# Minibinder mutations against a Neisseriaceae BRCT domain-containing protein

Target, a BRCT domain-containing protein from Neisseriaceae (possibly one domain of it): MYIQFIYTNKEGITAEKNVRGISANETHLQAFDSKEKIVKTFILNSIQNSEITIQETGEIITVKNLDKYLPLFEPSYPKKNRHPDKLQICFTGFSKERRDYLEELANNIDMLWVTKQAGKNLKILVCGNNAGPKKIDQAIENKATIWNEGNFLEWIEKTIT

Starting binder: HLSEKERKKLYDELLALTRSEIRKYEAEGGEEGEDEVDILKRVERVLLKAGPSSEIFKNAVQSVEDKDAPSLLFFFKNNLEDLEDEAAALN

Modelled complex:
Amino acid sequence: MYIQFIYTNKEGITAEKNVRGISANETHLQAFDSKEKIVKTFILNSIQNSEITIQETGEIITVKNLDKYLPLFEPSYPKKNRHPDKLQICFTGFSKERRDYLEELANNIDMLWVTKQAGKNLKILVCGNNAGPKKIDQAIENKATIWNEGNFLEWIEKTIT
Amino acid sequence: HLSEKERKKLYDELLALTRSEIRKYEAEGGEEGEDEVDILKRVERVLLKAGPSSEIFKNAVQSVEDKDAPSLLFFFKNNLEDLEDEAAALN
């Protein structure tokens, strides 16, 4: 998604920015700057009038509503799968002690790679009783398999025995 | 374009901010706190491996419009896996 906005940097320089959105959070935007030919990070609160123009449609949106458009953003580069031969697994909704135990079980299995994040390459999300919707929604969006603890323990038993 | 002295100052500010955020999330606790501490400790590890004169840090500064520690922290968190790979290639 290509966007345009007026930006004032900390040196007080105001300029029009024409960029391709990569990612954003509540405070910052990462985008590819077509003029400078590099990826740049911008402070959302430094965008003039909190107004962003979507170049493809001419629609003007606010910084506050930018999160609704983040699914249309594209990374500059495909994320590398750092361990292509491993299944990425994340544990959520457990006590710290139980999470540490389950992660240690997984760390002892060569075909697994334990992550703290429900990222793009996640294959399995193991949910405990206190699993929140945020990681579940991320896992569904990334097409990961959702397990309970019993599913994981049964899988371990079948795989290592 | 930052001088070597200005880049070193910014590096020190970023490292201090990273460590302050680690202490904040350690105090908050919970699963979200643990996950954030993991990210931040990985950022700290990259910063310590690379140093203020590294190409990793020089490129990060060029990729941040405002040349400030909070924007650099966002950059490091948002590119963490790639930066970890680059840092691992250093000896």

All structures and mutation effects here come from computation, not laboratory measurement.

## Round 1: glutamine 62 to lysine, valine 64 to threonine, glutamate 81 to aspartate

How do these mutations affect the starting binder?

Prediction: Together they are advantageous, and the variant becomes the incumbent, the best design so far. In binder helix 4, Asp81 still rests against target Arg82 and adds a salt bridge to it. Binder Lys62, in helix 3, keeps a backbone hydrogen bond to target Lys40, while loop position 64 stays marginal. The bridge may explain the gain, but no mutation is tested alone.

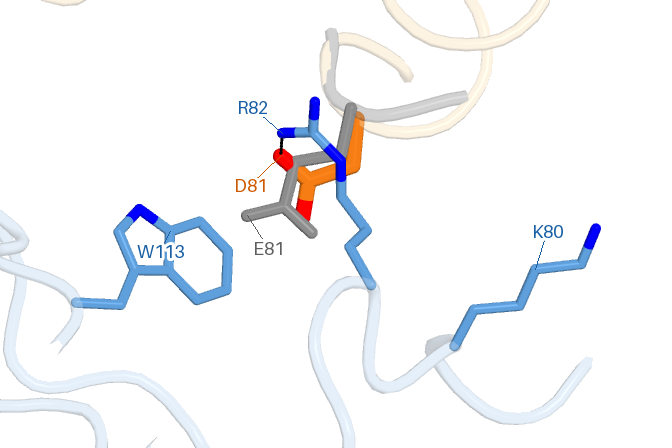
Glutamate 81 to aspartate, with the old side chain gray, the new one orange, and target Lys80, Arg82 and Trp113 blue. In every panel, a dashed line is a polar contact in that particular model; some don't hold up in repeat predictions, and the text doesn't count them.

## Round 2: glutamate 34 to glutamine, asparagine 78 to histidine, aspartate 85 to glutamate

What follows from changing helices 2 and 4 together?

Prediction: The combination is severely damaging. Binder position 34 loses its packing against target Lys96 and salt bridge to Arg99, and position 78 its hydrogen bonds to target Ser23 and Gln30. Position 85 still pairs with target Arg82. Either set of losses could be responsible.

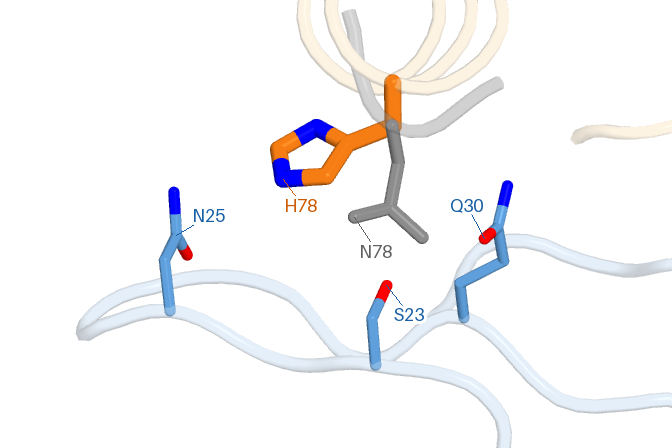
Asparagine 78 to histidine, beside target Ser23, Asn25 and Gln30.

## Round 3: threonine 18 to isoleucine

Does a more hydrophobic residue in helix 1 matter?

Prediction: It is tolerated, with essentially no change, so the incumbent stays. Neither side chain makes lasting contact with the target.

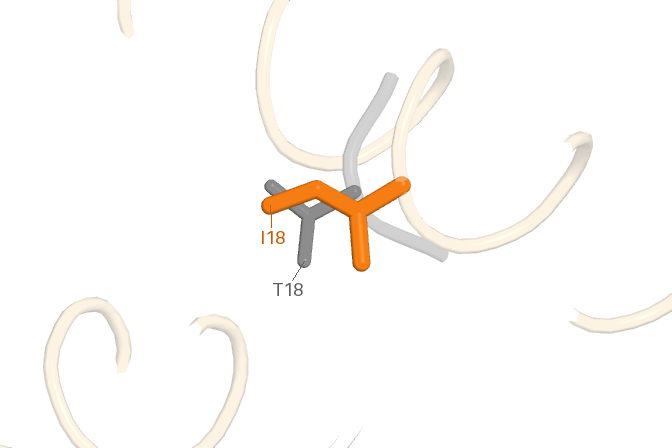
Threonine 18 to isoleucine, with no target residue near enough to draw.

## Round 4: glutamate 65 to asparagine

How does a shorter, neutral loop residue fare?

Prediction: This mutation is damaging. Binder Asn65 retains packing against target Tyr7 and Phe42 and a backbone hydrogen bond to Thr41. It loses the salt bridges to target Lys17 and Lys40 and the contacts with Asn9, suggesting that glutamate's charge and reach matter.

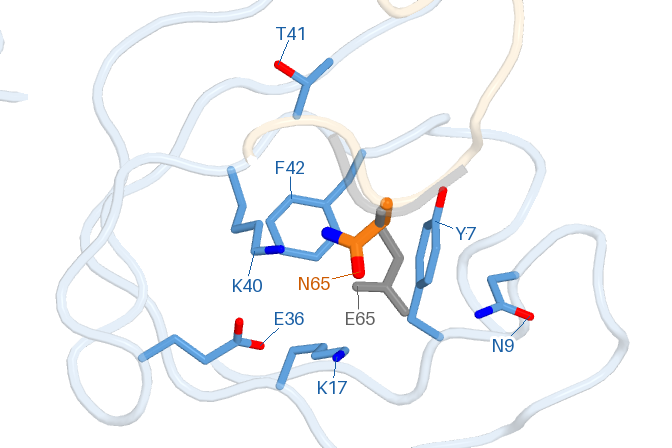
Glutamate 65 to asparagine, among target Tyr7, Asn9, Lys17, Lys40 and Phe42.

## Round 5: glutamate 84 to aspartate

What happens when this helix 4 acid is shortened?

Prediction: Shortening is damaging. Binder Glu84 lies against target Arg82 and forms a salt bridge, whereas aspartate only grazes it. With one methylene fewer, the charge probably falls short.

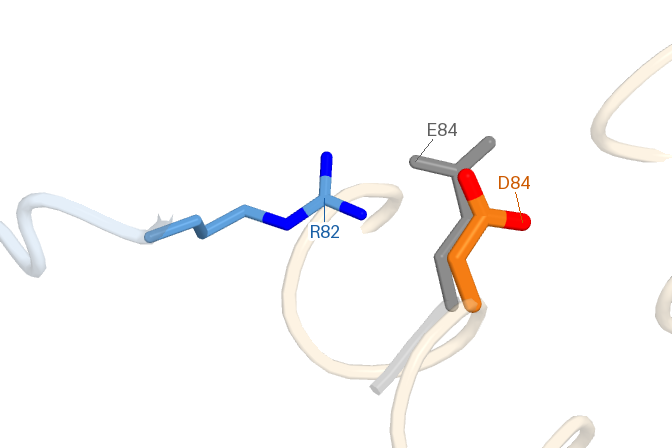
Glutamate 84 to aspartate, beside target Arg82.

## Round 6: isoleucine 39 to lysine

What does a positive charge do here in helix 2?

Prediction: Lysine is advantageous and joins the incumbent. Binder Ile39 packs against target Gln117, which the lysine hardly meets, so the contacts do not explain the gain. A charged residue may simply suit a partly exposed site.

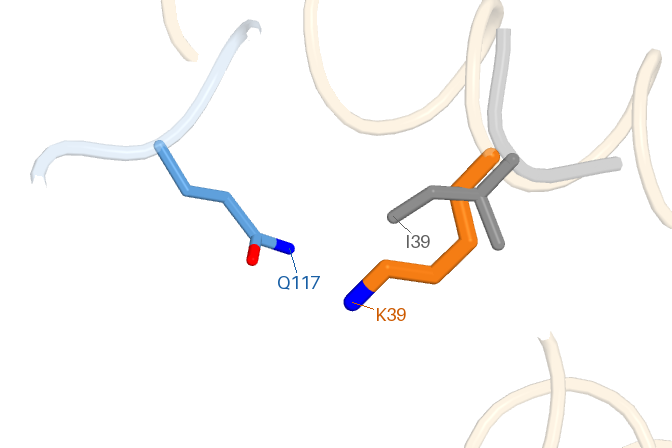
Isoleucine 39 to lysine, near target Gln117.

## Round 7: glutamate 34 to histidine

How does a ring compare with this helix 2 acid?

Prediction: The exchange is damaging. Packing against target Lys96 and the salt bridge to Arg99 fade to glancing contacts, and binder Asp38 leaves target Lys116. Histidine, like glutamine in round 2, lacks the negative charge this basic patch seems to favor.

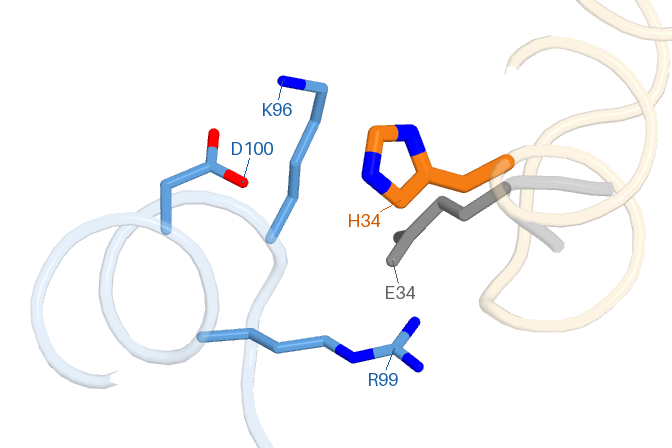
Glutamate 34 to histidine, with target Lys96, Arg99 and Asp100.

## Round 8: serine 71 to tyrosine

What comes of a large aromatic at this helix 4 site?

Prediction: It is highly damaging. The serine's hydrogen bond to target His28 gives way to packing against His28 and Thr41. Although some contacts form elsewhere, binder Lys62 and Ser63 lose their backbone hydrogen bonds to target Lys40 and Thr41. The bulky ring plausibly pries the binder off that strand.

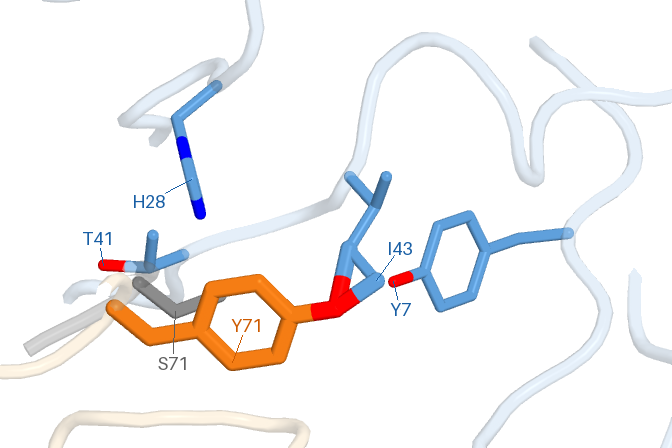
Serine 71 to tyrosine, with target Tyr7, His28, Thr41 and Ile43.

## Round 9: phenylalanine 74 to asparagine

What if a nearby aromatic becomes small and polar?

Prediction: The mutation is advantageous and is carried forward. Binder Asn74 still packs against target His28 and Thr41, but no longer against Asn25 or Gln30, and binder Asn78 loses its hydrogen bond to target Ser23. These losses leave the gain unexplained, though an amide may suit this polar surface better than a hydrophobic ring.

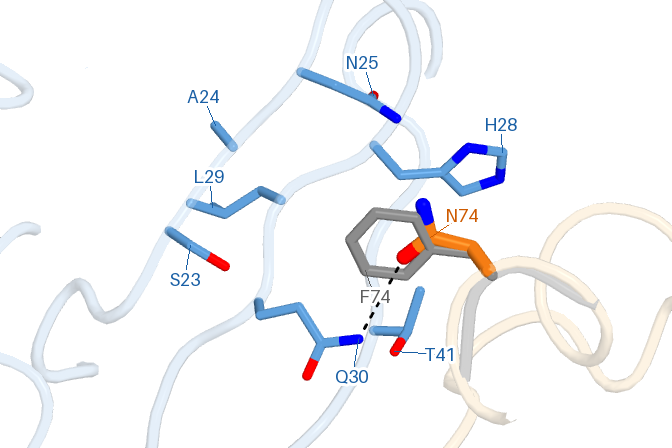
Phenylalanine 74 to asparagine, facing target Asn25, His28, Gln30 and Thr41.

## Round 10: glutamate 31 to histidine

How does helix 2 respond to histidine here?

Prediction: The effect is damaging. Binder Glu31 hydrogen-bonds to target Thr92 and the Gly93 backbone, and pairs with target Arg99 and Lys135; histidine sustains none of this. The binder shifts, making new contacts elsewhere while its Glu34 and Asp35 lose their bridges to target Arg99. The glutamate appears to anchor the helix.

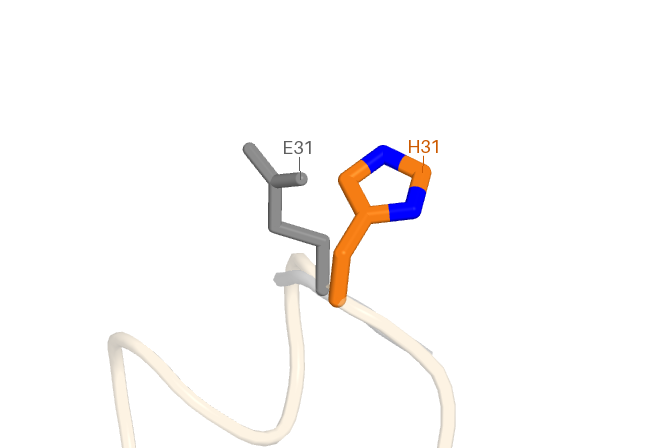
Glutamate 31 to histidine, with the old binder overlaid on the new pose and no target residue near enough to draw.

## Round 11: aspartate 66 to glutamate

Does lengthening this loop acid make a difference?

Prediction: Lengthening is strongly damaging. The residue keeps its contacts with target Tyr7, Asn9, Lys10 and Ile43. However, binder Glu65 loses hold of target Asn9, and binder Asp68 stops packing against target Lys10. The extra methylene may distort a closely fitted loop.

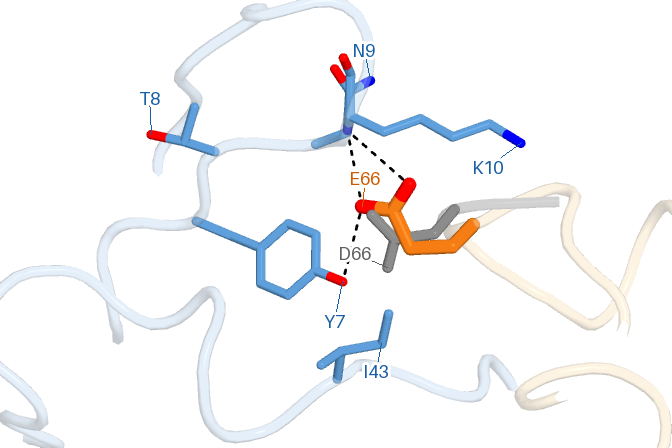
Aspartate 66 to glutamate, among target Tyr7, Asn9, Lys10 and Ile43.

## Round 12: glutamate 31 to phenylalanine, glutamate 65 to methionine, phenylalanine 75 to arginine

What do two hydrophobic replacements and an arginine bring?

Prediction: They are severely damaging, and the binder cannot be placed reliably. Both glutamates previously formed salt bridges, while binder Phe75 only brushed target Gln30 and Thr41. Removing the acids is a plausible cause, given rounds 4 and 10, but the contributions cannot be separated.

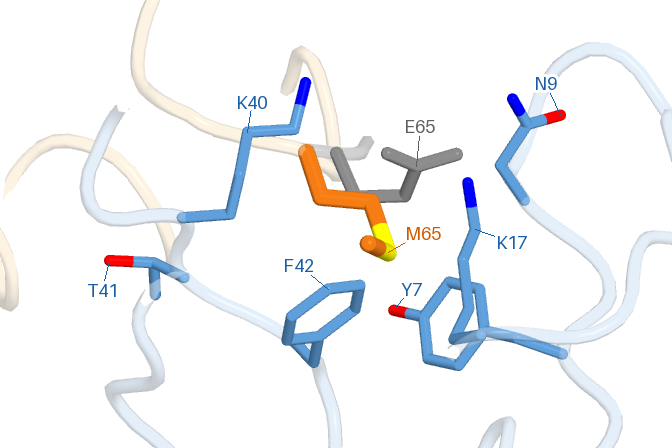
Glutamate 65 to methionine, overlaid on the earlier design's pose, with target Tyr7, Asn9, Lys17, Lys40 and Phe42.

## Round 13: glutamate 84 to aspartate

How does this mutation fare with binder Lys39 and Asn74 present?

Prediction: Here it is very damaging. As in round 5, the salt bridge to target Arg82 disappears, again pointing to insufficient reach. A new hydrogen bond from binder Asn78 to target Gln30 does not compensate.

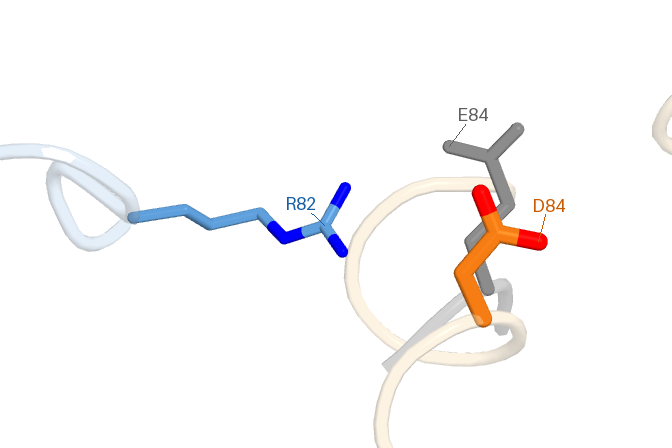
Glutamate 84 to aspartate, next to target Arg82.

## Round 14: serine 71 to aspartate, phenylalanine 75 to tyrosine, aspartate 85 to serine

What results from rearranging polar groups along helix 4?

Prediction: The set is heavily damaging and yields no trustworthy model of the complex. It replaces binder Ser71, which hydrogen-bonds to target His28, binder Asp85, which pairs with target Lys80 and Arg82, and the binder's peripheral Phe75. No single mutation can be blamed.

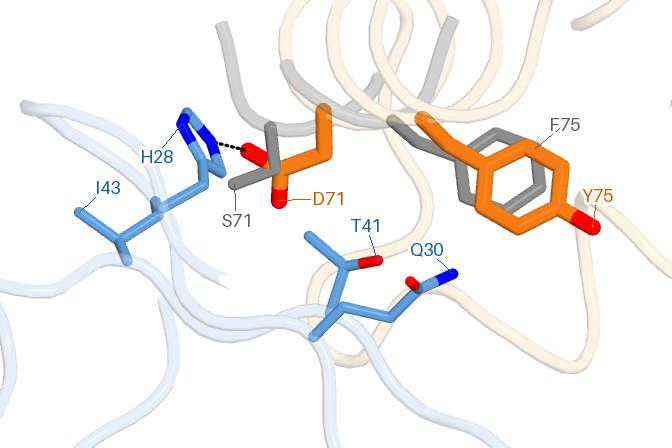
Serine 71 to aspartate and phenylalanine 75 to tyrosine, with target His28, Gln30, Thr41 and Ile43.

## Round 15: aspartate 35 to glutamate

What does extra reach do for this helix 2 acid?

Prediction: It is strongly damaging. Binder Glu35 keeps the salt bridge to target Lys135 and gains contact with Gln117, but loses the bridge to Arg99. Binder Glu31 also stops packing against that arginine. Aspartate's length seems suited to engaging both positive partners.

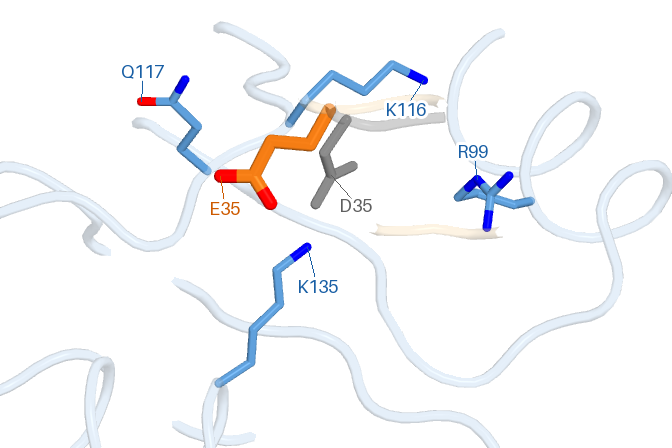
Aspartate 35 to glutamate, among target Arg99, Lys116, Gln117 and Lys135.

## Round 16: aspartate 38 to asparagine

How does a similarly sized amide perform one helical turn along?

Prediction: The swap is highly damaging. Packing against target Lys116 persists, but binder Glu34 loses its salt bridge to target Arg99. The aspartate's charge may help hold the helix against this positive surface without forming a bridge itself.

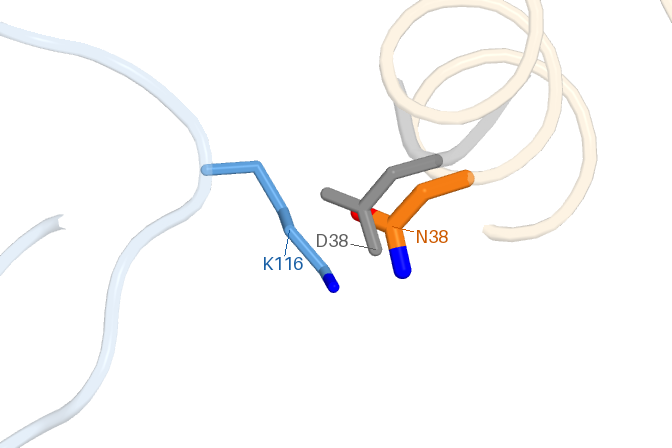
Aspartate 38 to asparagine, beside target Lys116.

## The final incumbent

The best design emerges from round 9. It carries glutamine 62 to lysine, valine 64 to threonine, glutamate 81 to aspartate, isoleucine 39 to lysine and phenylalanine 74 to asparagine. Together these are predicted to be highly advantageous relative to the start.

Final binder: HLSEKERKKLYDELLALTRSEIRKYEAEGGEEGEDEVDKLKRVERVLLKAGPSSEIFKNAVKSTEDKDAPSLLNFFKNNLDDLEDEAAALN

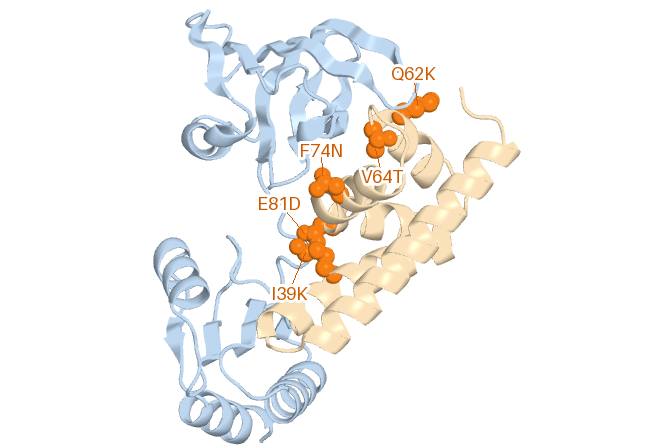
The whole final complex, with the target pale blue, the binder pale orange and side chains that differ from the start as orange spheres.

## What this target wants

The predictions favor acids of particular lengths facing the target's positive patches. In helix 2, binder Glu31, Glu34, Asp35 and Asp38 meet target Lys96, Arg99, Lys116 and Lys135. In helix 4, binder Asp81, Asp82, Glu84 and Asp85 engage target Lys80 and Arg82. The binder's loop favors Glu65 and Asp66 around target Tyr7 and Asn9, supported by backbone hydrogen bonds to target Lys40 and Thr41. Compact polar residues, binder Ser71 and Asn74, are preferred beside target His28, and lysine beats isoleucine at binder position 39.

The predictions argue against removing the charge at binder positions 31, 34, 38 or 65, and against a bulky ring at 71. They also warn against treating aspartate and glutamate as interchangeable: at 35, 66 and 84, a single methylene is predicted to be damaging.